The target is a bacterial protein containing an AraC-type arabinose-binding/dimerisation domain, and the sequence used here may cover just one domain of it. The binding site combines β-strands, which carry several aromatic side chains, with loops that carry a number of acidic and polar residues.

Target sequence: MIRCVKLFTGPDGKSHFVDGHIDLPGGERGDFISSVVGARSISFRETGQGGSFDWHTAPAHQFVLTLSGTLDFEMPDGSKVRINPGDVLWADDTVGQGHRWQLVDDQPWRRAYVIFAEGVQVPFVPAQA

Starting design, a helical minibinder of 63 residues: SVKEILAYYSSFLNKNPEFKKFFTGAVERAVARGDKELLKALKDNSLKDKLLTKYYKEWKAKQ

Modelled complex:
Amino acid sequence: MIRCVKLFTGPDGKSHFVDGHIDLPGGERGDFISSVVGARSISFRETGQGGSFDWHTAPAHQFVLTLSGTLDFEMPDGSKVRINPGDVLWADDTVGQGHRWQLVDDQPWRRAYVIFAEGVQVPFVPAQA
Amino acid sequence: SVKEILAYYSSFLNKNPEFKKFFTGAVERAVARGDKELLKALKDNSLKDKLLTKYYKEWKAKQ
């Protein structure tokens, strides 16, 4: 299972999150493969240990693929969701107050940003409430 | 399905129980009548967002 957390802007203008996973329907030879997500670009970023970033929105509709580091992402209502190495973040809160984040382990946050092509459908399965 | 669309927005809906009740009812009635806008939204994430915003504005207008 590949954990995926979606951040979205509610109609209240505030960021919220939904926990879930990437849909990996059965495959052959022990592989489980998602539907294709078209990408416009991929880039890589590293933030040193102890880093944080105050309130901001996602700059684009994108995945953030965490390679190292453990983070807390905080929503305007004070709720938090933890992102661990190997988790997928679907950052879709492109307007409103946004979110903030803080590294909570002693590792750098190393990640890839995948900006979606137009018209993609993200193979996201939300966790049941 | 109705369960799936509610799960997509559960964090928002659970924080606004009066709207959750309104939205759930609206989606259930739309499914029952075969509403084309809803059926398209079940297959498209951006249309789900538009549907949520549409019903939220309707609910707010009645408050």

All structures and outcomes described here are computed predictions, and none has been measured in an experiment.

In the starting design, helix 1 of the binder lies against target Phe8, Pro11, Asp12, His16, Phe17, Asp77, Phe124 and Pro126. Helix 4 and the loop leading into it meet target Trp90, Gln121 and Pro11, and place binder Asp49 near target Asp92. Each variant makes one replacement in the working design, meaning the best binder found up to that point.

## Variant 1: F12Y

With F12Y, in helix 1, the modelled interface deteriorates sharply. Binder Phe12 nestles among target Phe8, Pro11, Asp12 and His16, whereas the tyrosine variant cannot be placed reliably on the target. Tyrosine adds only a hydroxyl, so the site may lack the room or a hydrogen-bonding partner for that group.

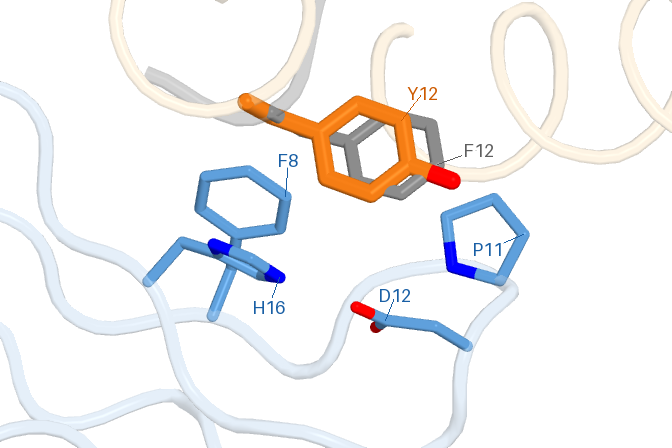
F12Y is shown with the old side chain in gray, the new one in orange, and target Phe8, Pro11, Asp12 and His16 in blue. Each close-up shows one of several predicted models, with close polar atoms joined by dashes; the description keeps to bonds found in a majority of the models.

## Variant 2: A7L

The modelled interface deteriorates when A7L enlarges a side chain in helix 1. Binder Ala7 rests against target Pro126, and leucine keeps that contact while also reaching target Gln128. The added contact does not explain the setback, although leucine may be too bulky for the helix to sit comfortably.

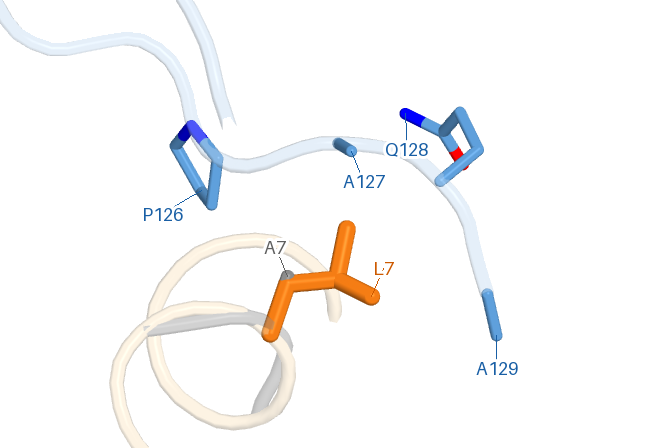
A7L appears beside target Pro126, Ala127, Gln128 and Ala129.

## Variant 3: N45Q

N45Q lengthens a side chain in helix 4, and the modelled interface improves. Binder Asn45 lies against target Trp90 and hydrogen-bonds through its backbone to target Gln121. Glutamine preserves these interactions, adds packing against target Gln121 and Val122, and hydrogen-bonds to the Val122 backbone. Its extra methylene probably brings the amide within reach of the target's main chain. N45Q becomes part of the working design.

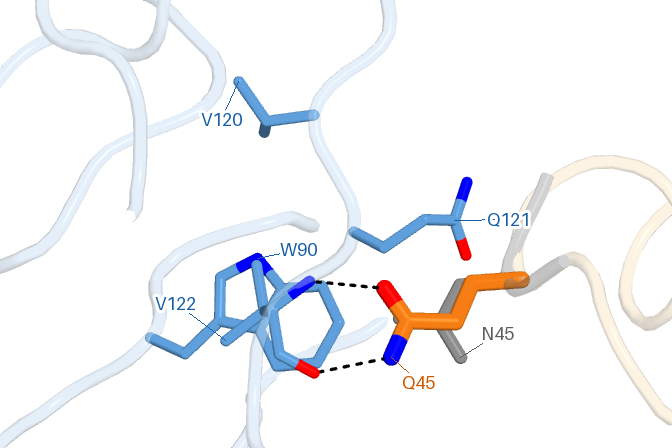
N45Q is shown with target Trp90, Val120, Gln121 and Val122.

## Variant 4: A7N

After A7N, the modelled interface deteriorates greatly. Where binder Ala7 touches target Pro126, asparagine instead meets target Gln128 and Ala129 and hydrogen-bonds to the backbones of target Ala127 and Ala129.

The effects spread. Binder Tyr8 loses its hydrogen bond to the target Phe124 backbone, binder Phe12 leaves target Phe8, and binder Lys15 loses its hydrogen bond to target His16. Target Lys6 gains a hydrogen bond from binder Tyr8 and a salt bridge with binder Asp49. The pattern suggests that helix 1 shifts, trading useful contacts for poorer ones.

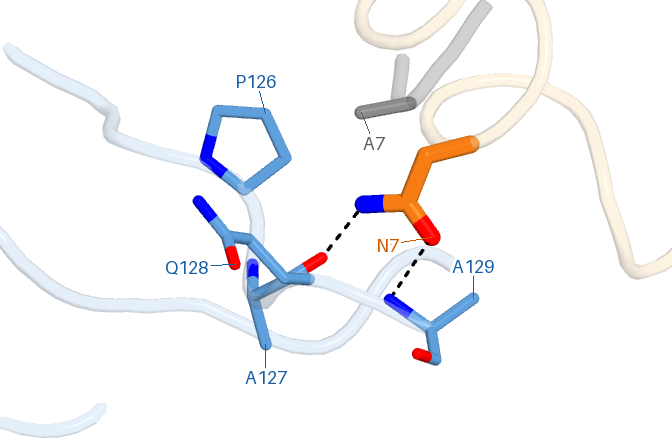
A7N is drawn next to the target stretch from Pro126 to Ala129.

## Variant 5: Y9R

Y9R puts a positive charge into helix 1, and the modelled interface deteriorates severely. Binder Tyr9 lies against target Phe8, but with arginine the prediction finds no dependable arrangement of the complex. A flexible, charged chain is probably a poor substitute for a ring on this hydrophobic surface.

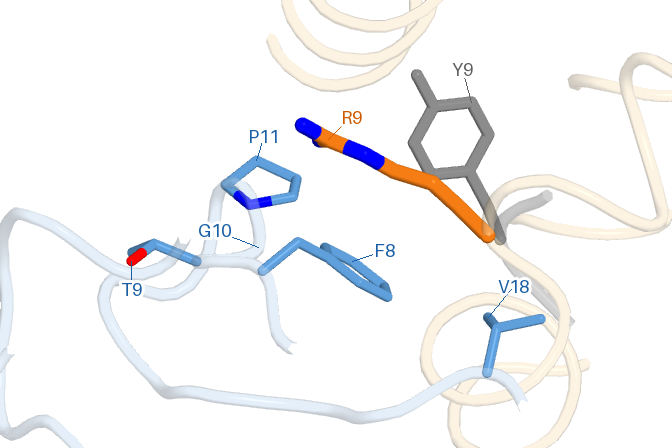
Y9R is shown with target Phe8, Thr9, Gly10, Pro11 and Val18.

## Variant 6: Y9F

The modelled interface deteriorates with Y9F, which removes the hydroxyl from binder Tyr9. The ring still meets target Phe8, yet binder Tyr8 loses its hydrogen bond to the target Phe124 backbone, and binder Asp44 loses its bond to target Gln121. The hydroxyl has no evident target partner, so its contribution may be indirect, perhaps through the way the binder is seated.

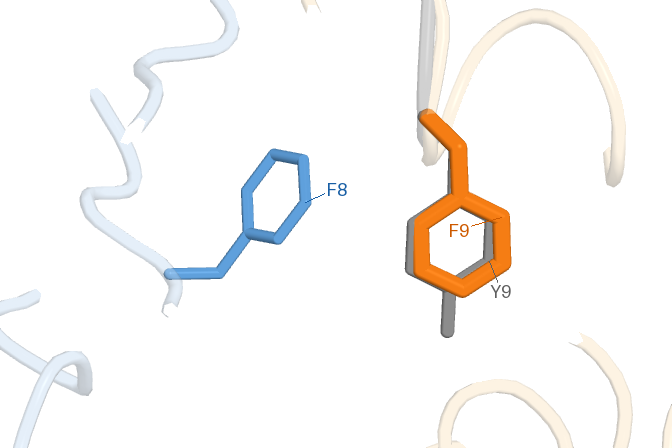
Y9F appears against target Phe8.

## Variant 7: Q45L

When Q45L replaces the amide in helix 4 with a hydrocarbon, the modelled interface deteriorates sharply. Binder Gln45 packs against target Trp90, Gln121 and Val122 and hydrogen-bonds to the Val122 backbone. With leucine, the binder's position becomes uncertain. Leucine can pack but its side chain cannot hydrogen-bond, which suggests that hydrophobic contact alone is not enough here.

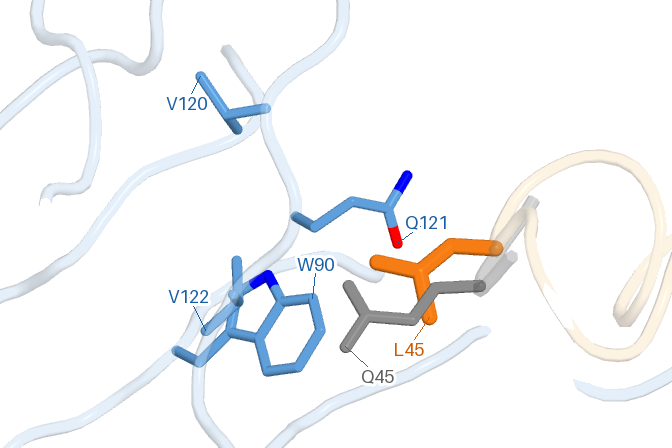
Q45L is drawn among target Trp90, Val120, Gln121 and Val122.

## Variant 8: K15H

K15H, in helix 1, makes the modelled interface deteriorate by a wide margin. Binder Lys15 forms a salt bridge with target Asp77 and a hydrogen bond to target His16. Histidine still touches Asp77 but makes neither polar interaction. Being shorter and mostly uncharged at neutral pH, it probably lacks both the reach and the charge that suit this acidic spot.

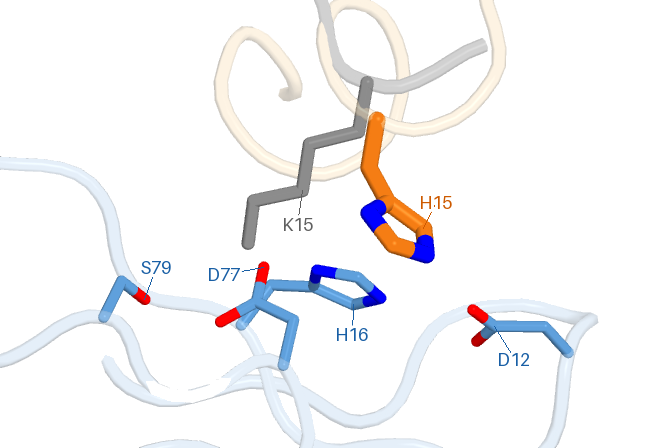
K15H is shown with target Asp12, His16, Asp77 and Ser79.

## Variant 9: D44S

With D44S, in the loop before helix 4, the modelled interface deteriorates. Binder Asp44 hydrogen-bonds to target Gln121, which serine only grazes. Neighbouring binder Gln45 also loses its backbone hydrogen bond to Gln121 and its packing against target Gln121 and Val122. The aspartate thus seems to help hold this whole segment against the target loop.

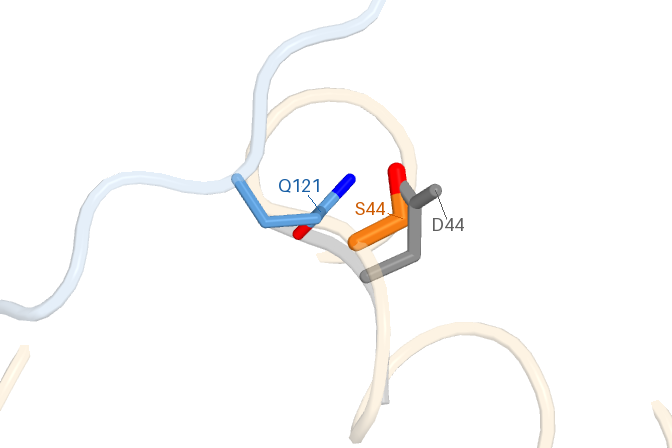
D44S appears beside target Gln121.

## Variant 10: F12I

The modelled interface deteriorates greatly with F12I. The ring of binder Phe12 spans target Phe8, Pro11, Asp12 and His16, while isoleucine yields no trustworthy placement from which to read contacts. Both residues are hydrophobic, so shape is the likely issue, since a β-branched chain cannot reproduce a broad, flat ring.

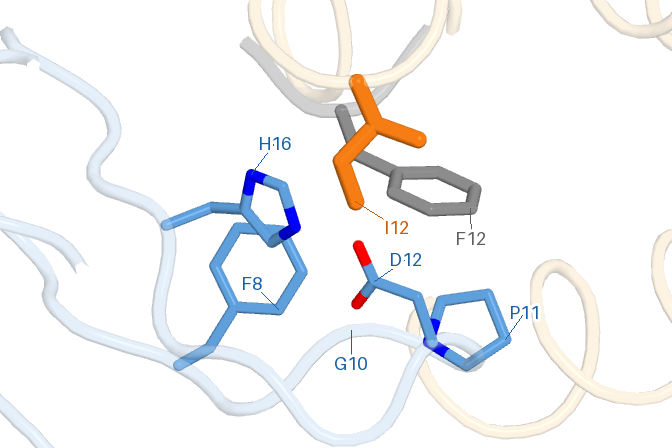
F12I is shown among target Phe8, Gly10, Pro11, Asp12 and His16.

## Variant 11: A7S

A7S leaves the modelled interface essentially unchanged. Like alanine, binder Ser7 touches target Pro126. It adds a hydrogen bond to the backbone of target Ala129, which binder Ser10 now also contacts, but these bring no clear benefit. Taken with leucine and asparagine, the result suggests that small size matters most at this position. The working design keeps Ala7.

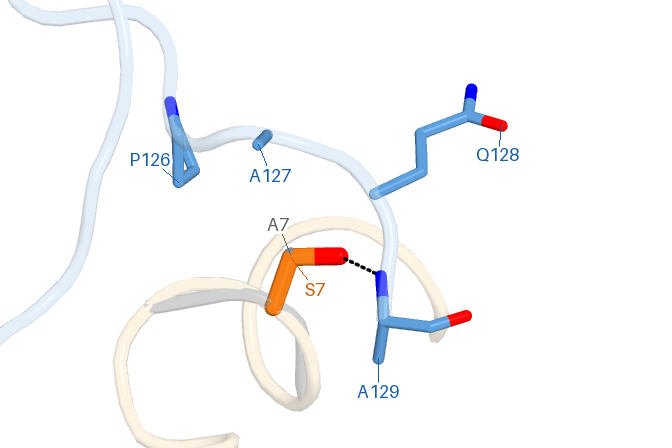
A7S is drawn with target Pro126, Ala127, Gln128 and Ala129.

## Variant 12: F12Y

F12Y is now made in a working design that carries N45Q, and the modelled interface again deteriorates sharply. This time the contacts can be read. Binder Tyr12 retains phenylalanine's packing against target Phe8, Pro11 and His16, but not Asp12.

Binder Ala7 leaves target Pro126, and binder Tyr8 gives up its hydrogen bond to the target Phe124 backbone and engages target Lys6, which also forms a salt bridge with binder Asp49. Accommodating the hydroxyl appears to displace helix 1.

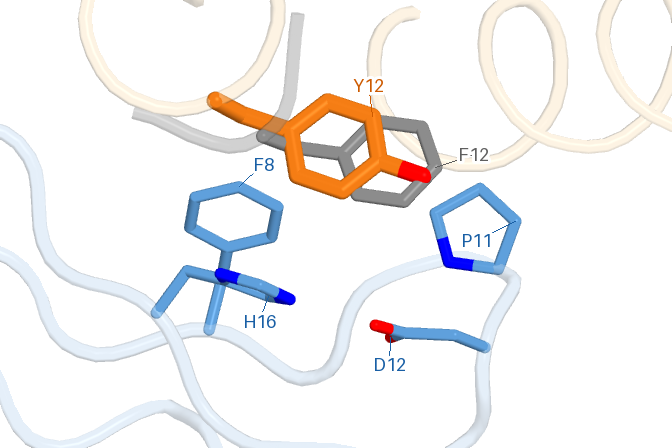
F12Y appears with target Phe8, Pro11, Asp12 and His16.

## Variant 13: S11D

S11D brings a negative charge to helix 1, and the modelled interface deteriorates severely. Binder Ser11 hydrogen-bonds to the backbone of target Phe17, whereas aspartate only brushes target His16 and Phe17. Binder Phe12 comes away from target Phe8, and the hydrogen bonds from binder Lys15 to target His16 and from binder Asp44 to target Gln121 disappear.

New links from binder Lys15 to target Ser79 and from binder Asp49 to target Lys6 do not compensate. A carboxylate cannot donate a hydrogen bond as serine can, and it is costly to bury, which may explain the loss.

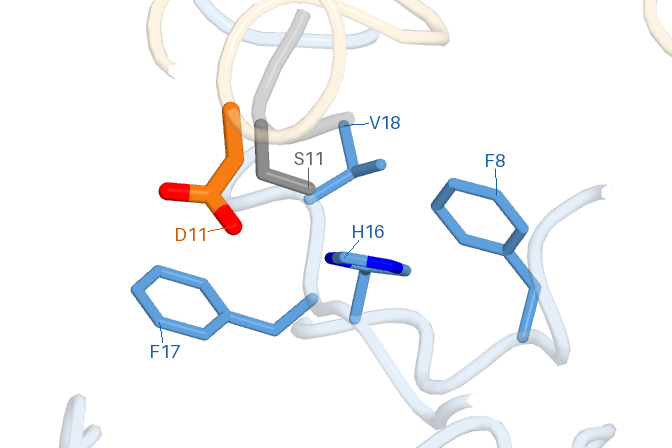
S11D is shown near target Phe8, His16, Phe17 and Val18.

## Variant 14: S11V

The modelled interface deteriorates with S11V. Valine lies against target Phe17 but cannot make serine's hydrogen bond to its backbone. Binder Phe12 loses contact with target Phe8 and binder Asp44 loses its bond to target Gln121, while binder Asp49 pairs with target Lys6. Both replacements of binder Ser11 point to the value of its hydroxyl, with a neutral substitute apparently less disruptive than a charged one.

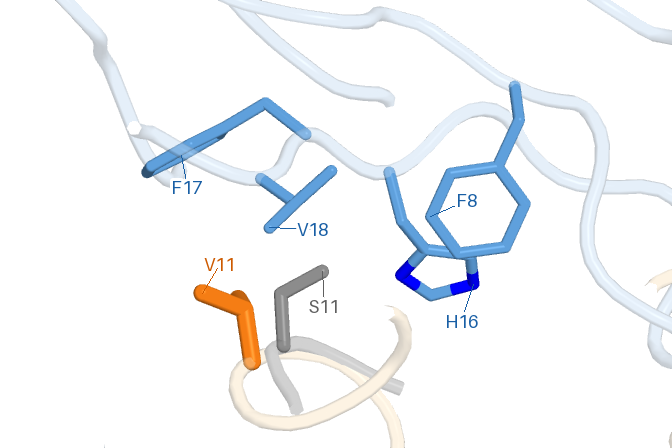
S11V is drawn beside target Phe8, His16, Phe17 and Val18.

## Variant 15: S46R

With S46R, in helix 4, the modelled interface improves. Binder Ser46 has no consistent partner on the target, while arginine reaches across to hydrogen-bond with target His61 and form a salt bridge with target Asp92. Because binder Asp49 also sits near Asp92, the new positive charge may additionally ease repulsion between these carboxylates. S46R joins N45Q in the working design.

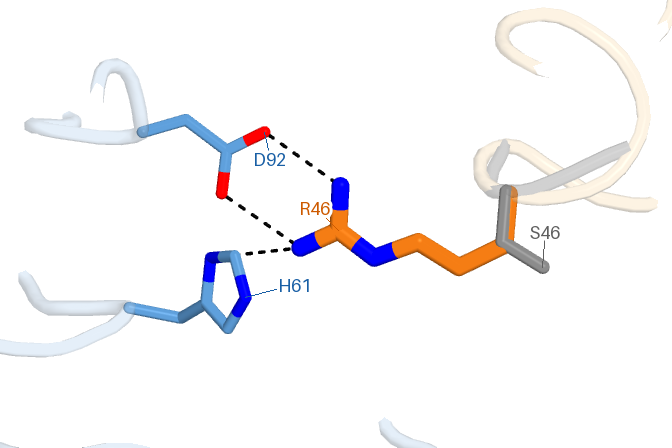
S46R appears with target His61 and Asp92.

## Variant 16: L52Q

L52Q makes a helix 4 position polar, and the modelled interface deteriorates. Binder Leu52 and its glutamine replacement both rest against target Pro11, so the contacts alone do not account for the difference. Leucine's nonpolar surface is plausibly the better match for the proline ring.

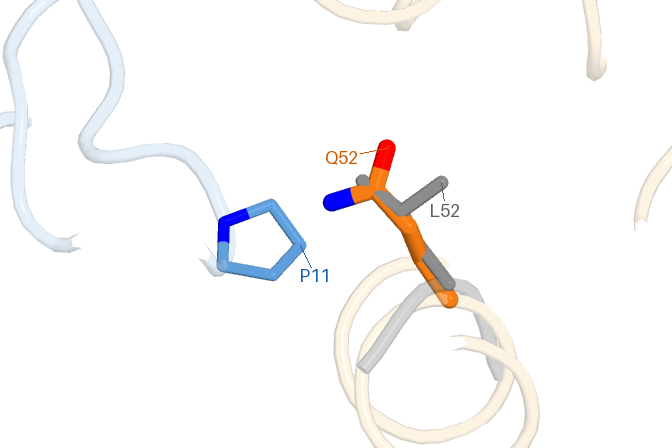
L52Q is shown against target Pro11.

## Variant 17: Q45E

After Q45E, the modelled interface deteriorates greatly. Binder Glu45 keeps glutamine's packing against target Trp90 and Gln121, along with the backbone hydrogen bond to Gln121, but no longer touches or hydrogen-bonds to target Val122. Glutamate has nearly the same shape, yet its side chain is negative and has no hydrogen-bond donor. Together with asparagine and leucine, it suggests that this position needs both glutamine's length and its neutral amide.

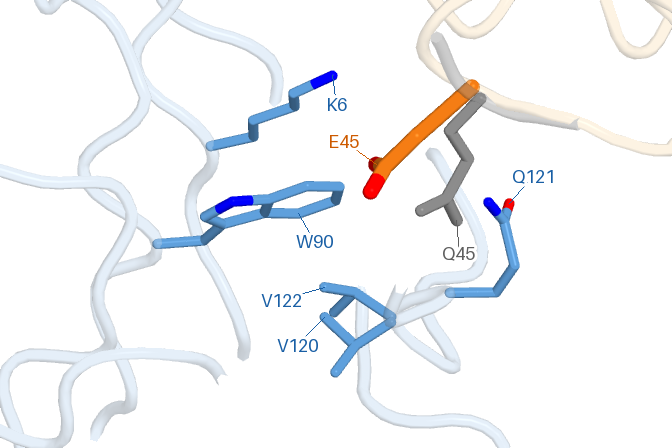
Q45E is drawn with target Lys6, Trp90, Val120, Gln121 and Val122.

## The resulting design

The best design overall carries N45Q and S46R, adjacent replacements in helix 4. Its modelled interface improves greatly on that of the starting design and is predicted with confidence.

Final sequence: SVKEILAYYSSFLNKNPEFKKFFTGAVERAVARGDKELLKALKDQRLKDKLLTKYYKEWKAKQ

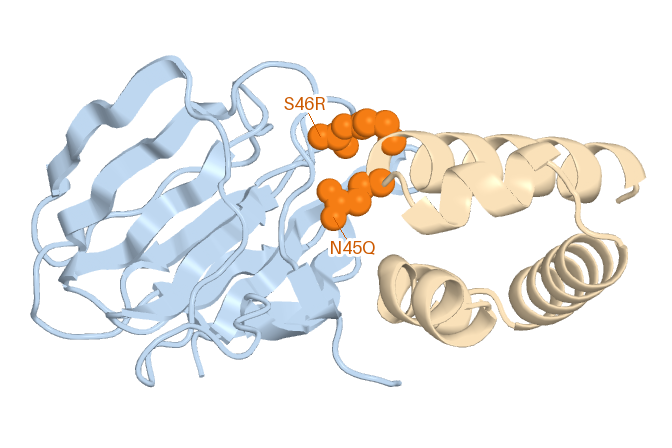
The whole final complex is shown with the target in pale blue, the binder in pale orange, and the replaced binder side chains Gln45 and Arg46 as orange spheres.

## What this target wants from a binder

In helix 1, the predictions favor aromatic packing supported by well-placed polar groups. Binder Phe12 fits among target Phe8, Pro11, Asp12 and His16, where neither tyrosine nor isoleucine can stand in. At binder position 9, tyrosine does better against target Phe8 than phenylalanine, and far better than arginine. Binder Ser11 offers a small hydroxyl to the target Phe17 backbone, and binder Lys15 offers a long, positive chain to target Asp77 and His16. Binder position 7 is best kept small, as alanine or serine.

Around helix 4, they favor binder Asp44 and Gln45 against the target loop at Gln121 and Val122, binder Arg46 facing target His61 and Asp92, and a hydrophobic binder Leu52 on target Pro11. Binder Tyr8 contacts target Phe124 and Pro126, and binder Tyr56 contacts target Pro11, but no variant tests alternatives to either.

The predictions argue against negative charge at binder positions 11 and 45, and against exchanging their hydrogen bonds to the target backbone for hydrophobic contact. They also disfavor new contacts gained at the expense of established ones: the salt bridge from binder Asp49 to target Lys6 appears only in variants whose modelled interface deteriorates. The favored replacements use a longer side chain to reach a new partner while leaving the contacts of helix 1 in place.